Mutating an antibody Fv against a bacterial DUF7225 domain-containing protein

Our target was a bacterial DUF7225 domain-containing protein, with this sequence: MRVLDEIEEFTKSMPLNYEFSTSWFKNTLSKQYSRSTGSYIPSDYCYNRKNKGINYDKQPHYFLYLGRNRYRYVGKDYVYNGEVEENPRKSLGIL

The starting antibody Fv was this: VH: QVQLQESGPGLVKPSETLSLTCTVSGFSVSGYNLHWVRQAPGKGLEWLGVIDDEGKPYYNTPFTSRLTISVDTSKNQFSLKLSSVTAADTAVYYCARQSVSSDIHWGQGTLVTVSS VL: EIVLTQSPDFQSVTPKEKVTITCRASQSSSLSVHWYQQKPDQSPKLLIKHTSELASGIPSRFSGSGSGTDFTLTINSLEAEDAATYYCQQEYKGIDTFGQGTKLEIK

The predicted pose of the binder on its target:
Amino acid sequence: MRVLDEIEEFTKSMPLNYEFSTSWFKNTLSKQYSRSTGSYIPSDYCYNRKNKGINYDKQPHYFLYLGRNRYRYVGKDYVYNGEVEENPRKSLGIL
Amino acid sequence: QVQLQESGPGLVKPSETLSLTCTVSGFSVSGYNLHWVRQAPGKGLEWLGVIDDEGKPYYNTPFTSRLTISVDTSKNQFSLKLSSVTAADTAVYYCARQSVSSDIHWGQGTLVTVSS
Amino acid sequence: EIVLTQSPDFQSVTPKEKVTITCRASQSSSLSVHWYQQKPDQSPKLLIKHTSELASGIPSRFSGSGSGTDFTLTINSLEAEDAATYYCQQEYKGIDTFGQGTKLEIK
């Protein structure tokens, strides 16, 4: 099962508007699907944020980034027309 | 029950460093975003900065050169240092805790006066 | 950097009336606005988080709405206890900003 398939399956169980941290997301999915925590990067699946090297247009979008390691599940049918900001953490050496 | 309590000198001389400590109970400082906010007499709220749950500080732009926020996990405290103060830094200072769900708990505030 | 501009600065209001306070962000973002109430000599109190979600214990007469640059706090039937100063707040790129505040007085 691809990481994308695991994310899709996991988000079906999430309540709409559920808020979570980066660490919660990584640890919860790692435990459920038995991959390393490094496989699960919530900013890869955001409407308003992207990571360098990720093709935003090809990724599924599930989350809004709220700032300071926080996210909100808004679902795949969310209407988003705002800016997409690149995650600066790669330049700081933080995973 | 969650509680935050500000402490420190109520009077600071111009050009010196304002130093405050927030002592918390009912939670560990290591799991939350921890804020400092101030309010000059008769004025609005001014956000100073935050230290996030991973220990990274974020400072409001006017304060980046003067402000330090730090955490002491062994004492369950976090602190503010504001250097080179002037009368414009006279305010009530609040500490606050922000949870994962963006709920916020405030301290009661402490007045700091900058005066010769 | 975001600047939040509230309107009006002051409002004198009759009990039971509907009150609307606005908050305008200087640039559009994908992010929400939060609303706080502050009574004299008290710490601020969270009313609305994420634009429209009531905080725990907040009466249903308070509501919030908006998106982009324009956000609104509404008090549908003003109570005497609602006399206070109200602030909007937003986080953008890790920096929080408060609006300048709106003071409500009871006629």

All the structures were predicted, and every effect on binding was computed from their interfaces rather than measured.

The first mutant carried light Y92F and D96I, numbering sequentially along each chain. Light Tyr92 had no lasting contact with the target, while light Asp96 formed a salt bridge with target Arg68. The pair was predicted to be very damaging. The antibody could no longer be placed reliably, perhaps because isoleucine offers nothing to an arginine's positive charge.

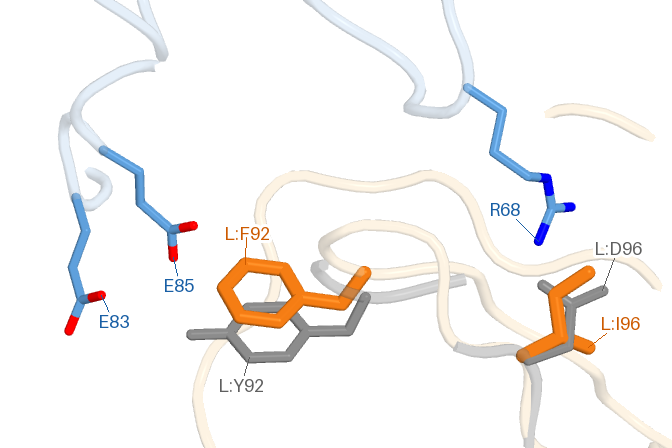
Light D96I and Y92F are overlaid on the parent pose near target Arg68, Glu83 and Glu85, with old side chains gray, new ones orange and target residues blue. Dashes in these pictures mark polar contacts in a single prediction; the description keeps to bonds found in a majority of the models.

Next came light E91W and Y92H. Light Glu91 lay against target Arg68 and paired with its charge, whereas light Tyr92 had no regular partner. This mutant was expected to be a much weaker binder. No trustworthy complex emerged, and trading an acid for a bulky ring beside the arginine is a plausible cause.

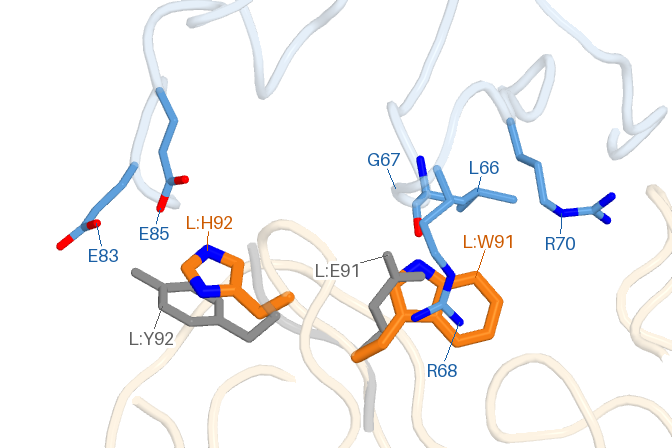
Light E91W and Y92H are overlaid on the parent pose near target Leu66, Arg68 and Arg70.

In the heavy chain, V50A was combined with S101N. Heavy Val50 rested against target Arg68, and heavy Ser101 just grazed target Glu19. The combination was predicted to impair binding severely. Its binding mode was uncertain. Alanine may have been too small to support the arginine, though neither mutation was tested alone.

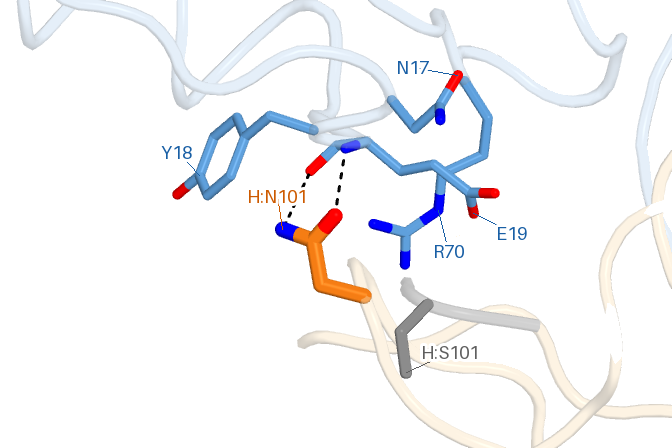
Heavy S101N is shown with target Asn17, Tyr18, Glu19 and Arg70.

Heavy E54S and Q98Y changed two polar contacts: a salt bridge from heavy Glu54 to target Arg89, and a hydrogen bond from heavy Gln98 to target Arg68. They were predicted to be very harmful. Without a dependable structure, we can only suspect the lost charge, a tyrosine crowding the arginine, or both.

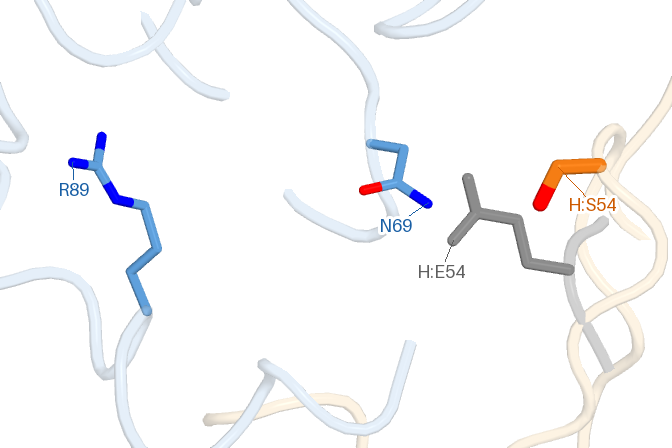
Heavy E54S is shown with target Asn69 and Arg89.

Heavy S101K and light Y92H replaced the serine that brushed target Glu19 and the tyrosine that had no settled contact. This mutant was expected to bind far more weakly. It found no convincing position on the target, and the sparse original contacts do not explain why.

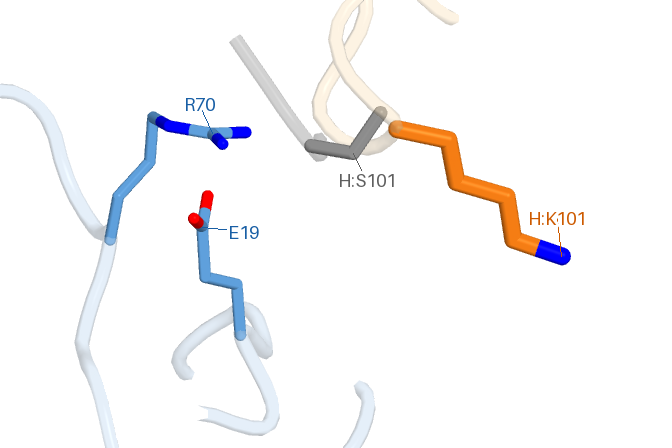
Heavy S101K is overlaid on the parent pose near target Glu19 and Arg70.

Light E91Y and K93N both fell in CDR-L3, where Glu91 bridged to target Arg68 and Lys93 leaned on target Glu85. The mutations were predicted to be highly damaging, and the complex was left poorly defined. Each removed a charge near an opposite charge on the target, so either could have been responsible.

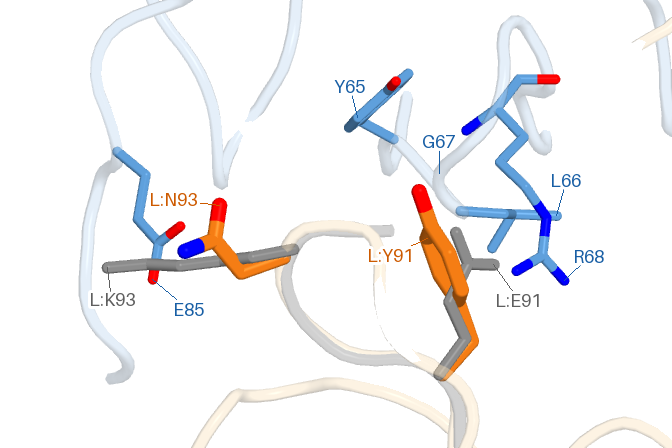
Light E91Y and K93N are overlaid on the parent pose near target Leu66, Arg68 and Glu85.

Heavy Q98Y then appeared with light S30H. The glutamine hydrogen-bonded to target Arg68, and the serine, in CDR-L1, sat against target Tyr80. The pair was predicted to impair binding greatly, with no reliable placement. Both mutants containing heavy Q98Y had now fared badly, which suggests, without proving, that a large ring fits poorly there.

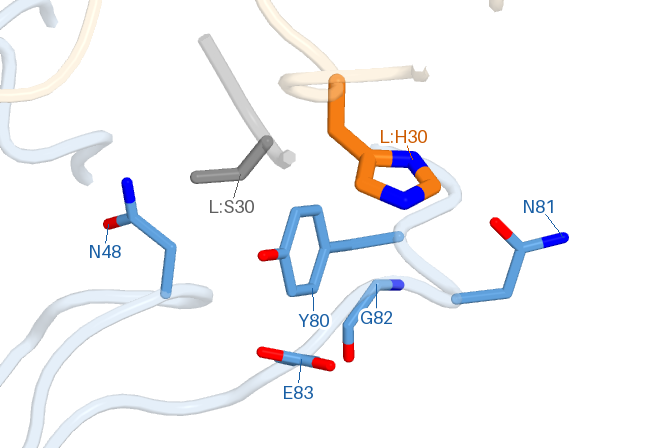
Light S30H is shown with target Asn48, Tyr80 and Glu83.

Another mutant joined heavy K56D to light D96E. Heavy Lys56 had no consistent partner, and light Asp96 held its salt bridge to target Arg68. The result was expected to be a much weaker binder. Its contacts could not be assigned. Glutamate keeps the charge but adds a carbon, so reach may matter at light position 96, although the heavy-chain charge reversal could also be to blame.

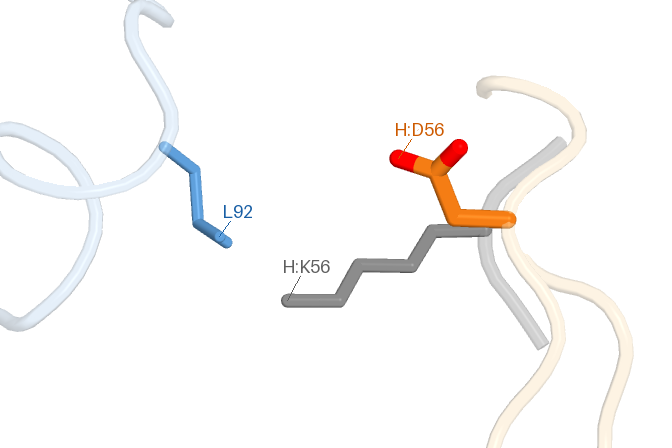
Heavy K56D is overlaid on the parent pose near target Leu92.

Heavy S101R and light Y92S revisited the serine at the edge of target Glu19 and the unengaged tyrosine. They were predicted to be tolerated, with no clear gain, so the parent sequence stayed unchanged. Heavy Arg101 hydrogen-bonded to target Tyr18 and lay against it and Glu19, while light Ser92 remained unengaged. Heavy Val100 also reached target Ser21, and light Leu31 settled against target Leu66. Extra contacts evidently did not guarantee a better prediction.

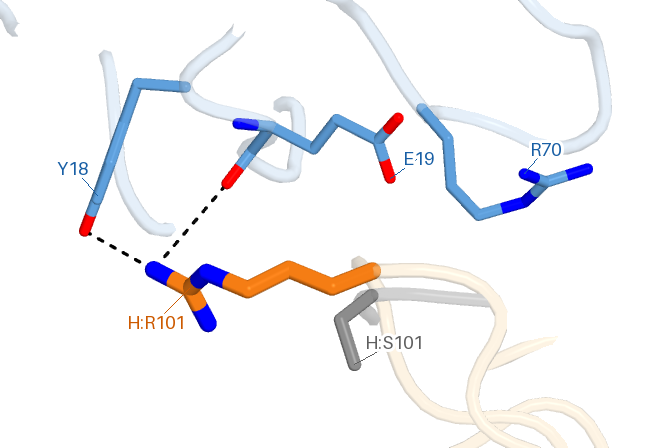
Heavy S101R is shown with target Tyr18, Glu19 and Arg70.

Light L31V came with light D96E. The leucine skimmed target Tyr65 and Leu66, and the aspartate paired with target Arg68. These mutations were predicted to be very harmful, leaving no credible binding mode. Seeing this twice with light D96E strengthens the suspicion that charge alone was not enough there.

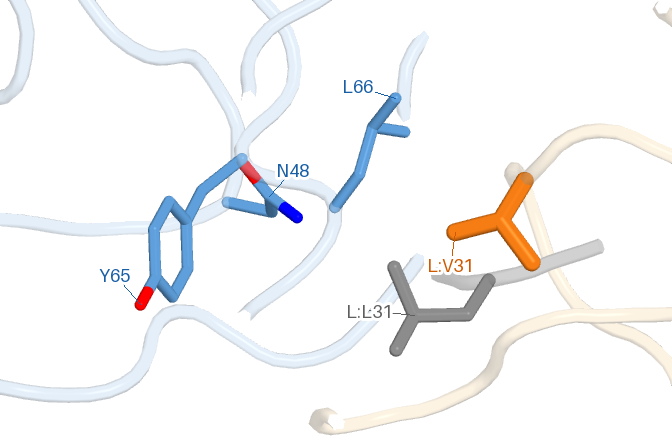
Light L31V is shown with target Asn48, Tyr65 and Leu66.

Then came light S32N and G94D. Light Ser32 made no persistent contact, and light Gly94 hydrogen-bonded through its backbone to target Arg68. The pair was predicted to improve binding, and this mutant became the parent sequence. Light Asp94 kept that bond, added one to the arginine's backbone and nestled against the residue. Heavy Asn33 also bonded to that backbone, while light Asn32 only grazed target Arg72. A fuller grip on target Arg68 is the likely reason, though the two mutations were not separated.

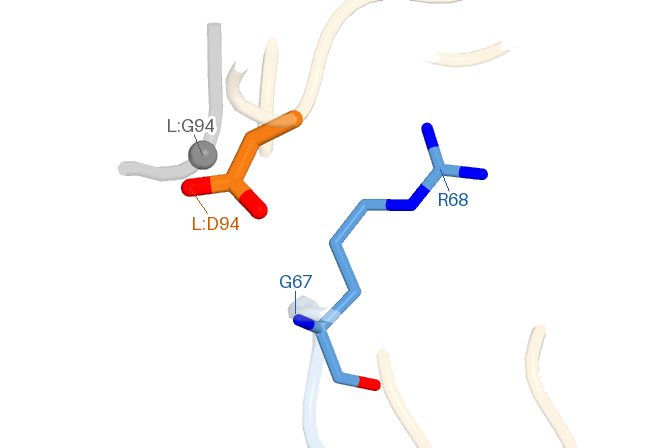
Light G94D is shown with target Gly67 and Arg68.

On this new parent sequence, light Y92R and I95L replaced the unengaged tyrosine and an isoleucine in faint contact with target Arg68. They were predicted to be very damaging. Both new residues merely brushed that arginine. Light Lys93 gained a salt bridge to target Glu85, among other additions, but light Asp94 lost its backbone hydrogen bond and packing with target Arg68. Disturbing that part of the loop may have outweighed the gains.

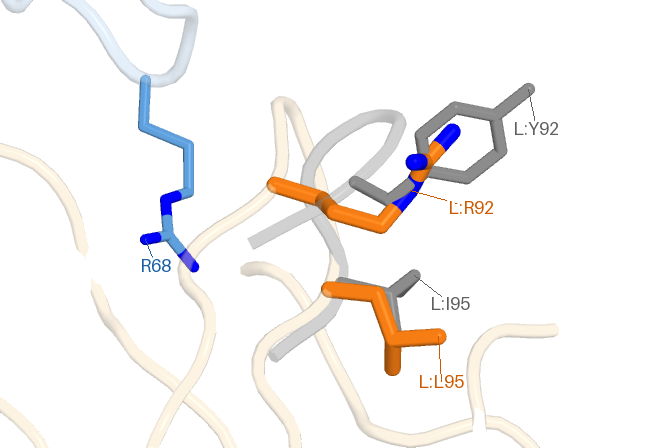
Light Y92R and I95L are shown with target Arg68.

Heavy S99D was next paired with light I95L. Heavy Ser99 used its backbone to hydrogen-bond to target Arg70, and light Ile95 skimmed target Arg68. This mutant was expected to be a far weaker binder. Yet both contacts survived, and new hydrogen bonds linked heavy Asp53 to target Ser21 and the heavy Val100 backbone to target Arg70. The contacts do not account for this result.

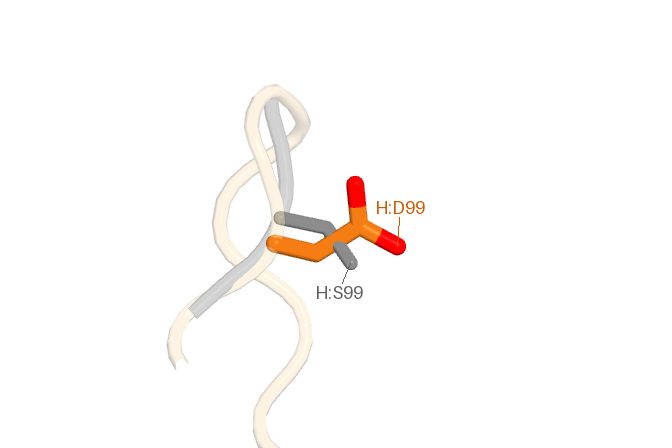
Heavy S99D is shown, with no target residue near enough to draw.

Heavy S99D was also combined with light Y92R, changing the serine bonded to target Arg70 and the tyrosine without a partner. This was predicted to impair binding severely. The backbone bond persisted, and light Arg92 found no stable contact. Target Arg89 gained a salt bridge with heavy Asp52 but also lay against the positive heavy Lys56. That repulsion may have contributed, although the cause remains unclear.

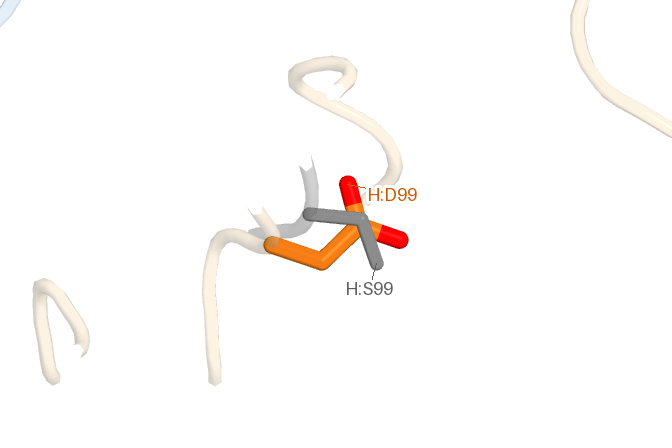
The heavy S99D site is shown in this mutant, with no target residue within drawing range.

Light E91D and D96T altered two acids that both formed salt bridges with target Arg68. The mutant was expected to be a weaker binder. Light Thr96 offered that arginine only a hydrogen bond, while light Asp91 paired with target Arg70 and came close to the like charge of target Glu19. CDR-L3 gained contacts with target Leu66, but heavy Asn33 and light Asp94 each lost a contact with target Arg68. A looser hold on that arginine probably contributed.

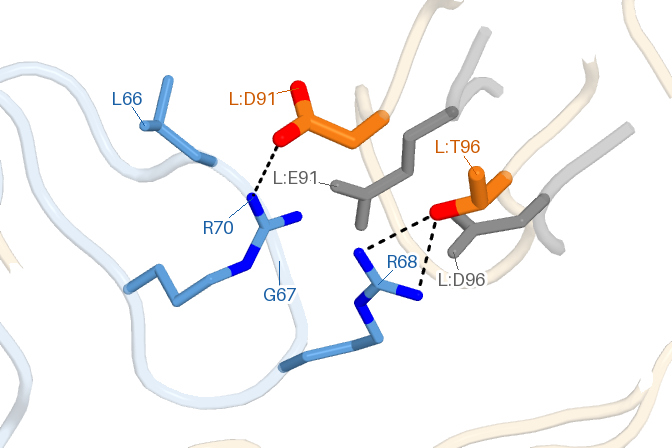
Light E91D and D96T are shown with target Leu66, Gly67, Arg68 and Arg70.

Heavy Y58D arrived with light T51V. Heavy Tyr58, in CDR-H2, rested against target Arg68, and light Thr51 had no regular contact. The pair was predicted to be highly advantageous, and this mutant became the parent sequence. Heavy Asp58 formed a salt bridge with target Arg68, and heavy Asn33 and Asp52 closed against that arginine as light Glu91 and Asp94 stopped packing on it. Heavy Gln98 and light Glu91 now engaged target Arg70. Light Val51 made no lasting contact, so the new charge pair is the likelier explanation, though it was never tested alone.

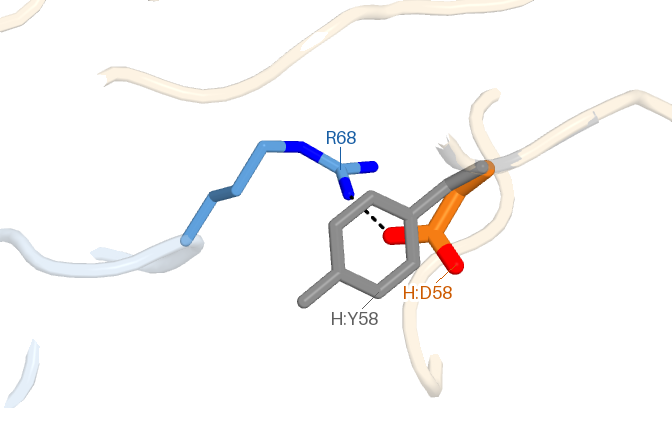
Heavy Y58D is shown with target Arg68, with the earlier antibody overlaid on the mutant's pose.

Light E91M and D96S followed. In this parent sequence, light Glu91 formed a salt bridge with target Arg70, and light Asp96 with target Arg68. The mutations were predicted to be harmful and were not kept. The antibody shifted, with light Met91 lying against target Arg68, Ser91 and Gly93, and light Ser96 hydrogen-bonding to target Arg68 and the backbone of target Leu95. Heavy Asn33 and Asp52 lost their packing on target Arg68, and heavy Gln98 its bond to target Arg70. The two acids had probably helped hold the antibody in register.

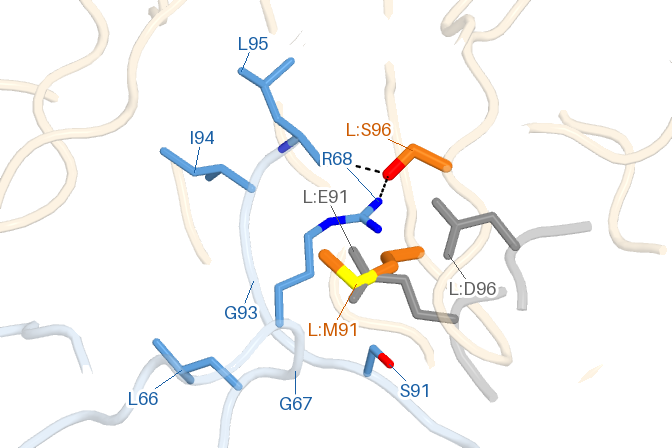
Light E91M and D96S are shown with target Arg68, Ser91, Gly93 and Leu95.

The best design overall therefore carried heavy Y58D with light S32N, T51V and G94D. It had a confidently modelled interface and was expected to be a much stronger binder than the starting antibody. Here is its sequence: VH: QVQLQESGPGLVKPSETLSLTCTVSGFSVSGYNLHWVRQAPGKGLEWLGVIDDEGKPDYNTPFTSRLTISVDTSKNQFSLKLSSVTAADTAVYYCARQSVSSDIHWGQGTLVTVSS VL: EIVLTQSPDFQSVTPKEKVTITCRASQSSSLNVHWYQQKPDQSPKLLIKHVSELASGIPSRFSGSGSGTDFTLTINSLEAEDAATYYCQQEYKDIDTFGQGTKLEIK

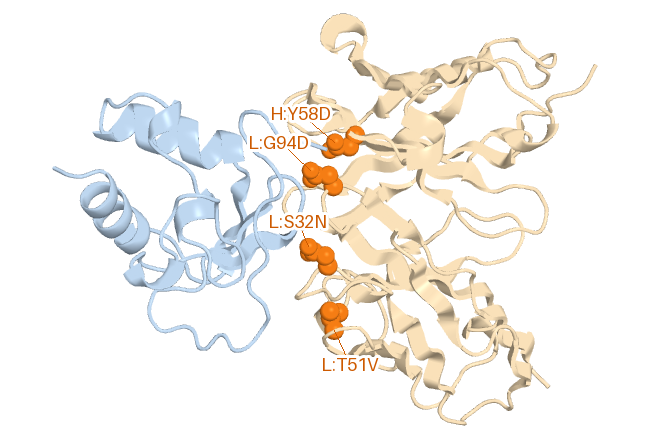
The whole final complex is shown with the target pale blue, the antibody pale orange and side chains that differ from the start as orange spheres.

So what does this target want? The predictions favor an acidic, polar pocket around target Arg68, with aspartates at heavy 58 and light 96 supplying salt bridges, light Asp94 a backbone hydrogen bond, and heavy Asn33, Val50 and Asp52 the walls. For target Arg70, they favor glutamate at light 91 and hydrogen-bonding side chains such as heavy Gln98 and Ser102. Around that core, heavy Val100 and light Leu31 provided nonpolar contact with target Phe20 and Leu64, respectively, and light Glu53 paired with target Arg72.

The predictions argue against replacing light Glu91 or Asp96, even with the other acid, and against tyrosine at heavy 98, aspartate at heavy 99, leucine at light 95, and histidine or arginine at light 92. Every mutation came with a partner, so each warning is an inference. Overall, the predictions favor well-placed partners for target Arg68 and Arg70 over simply adding contacts.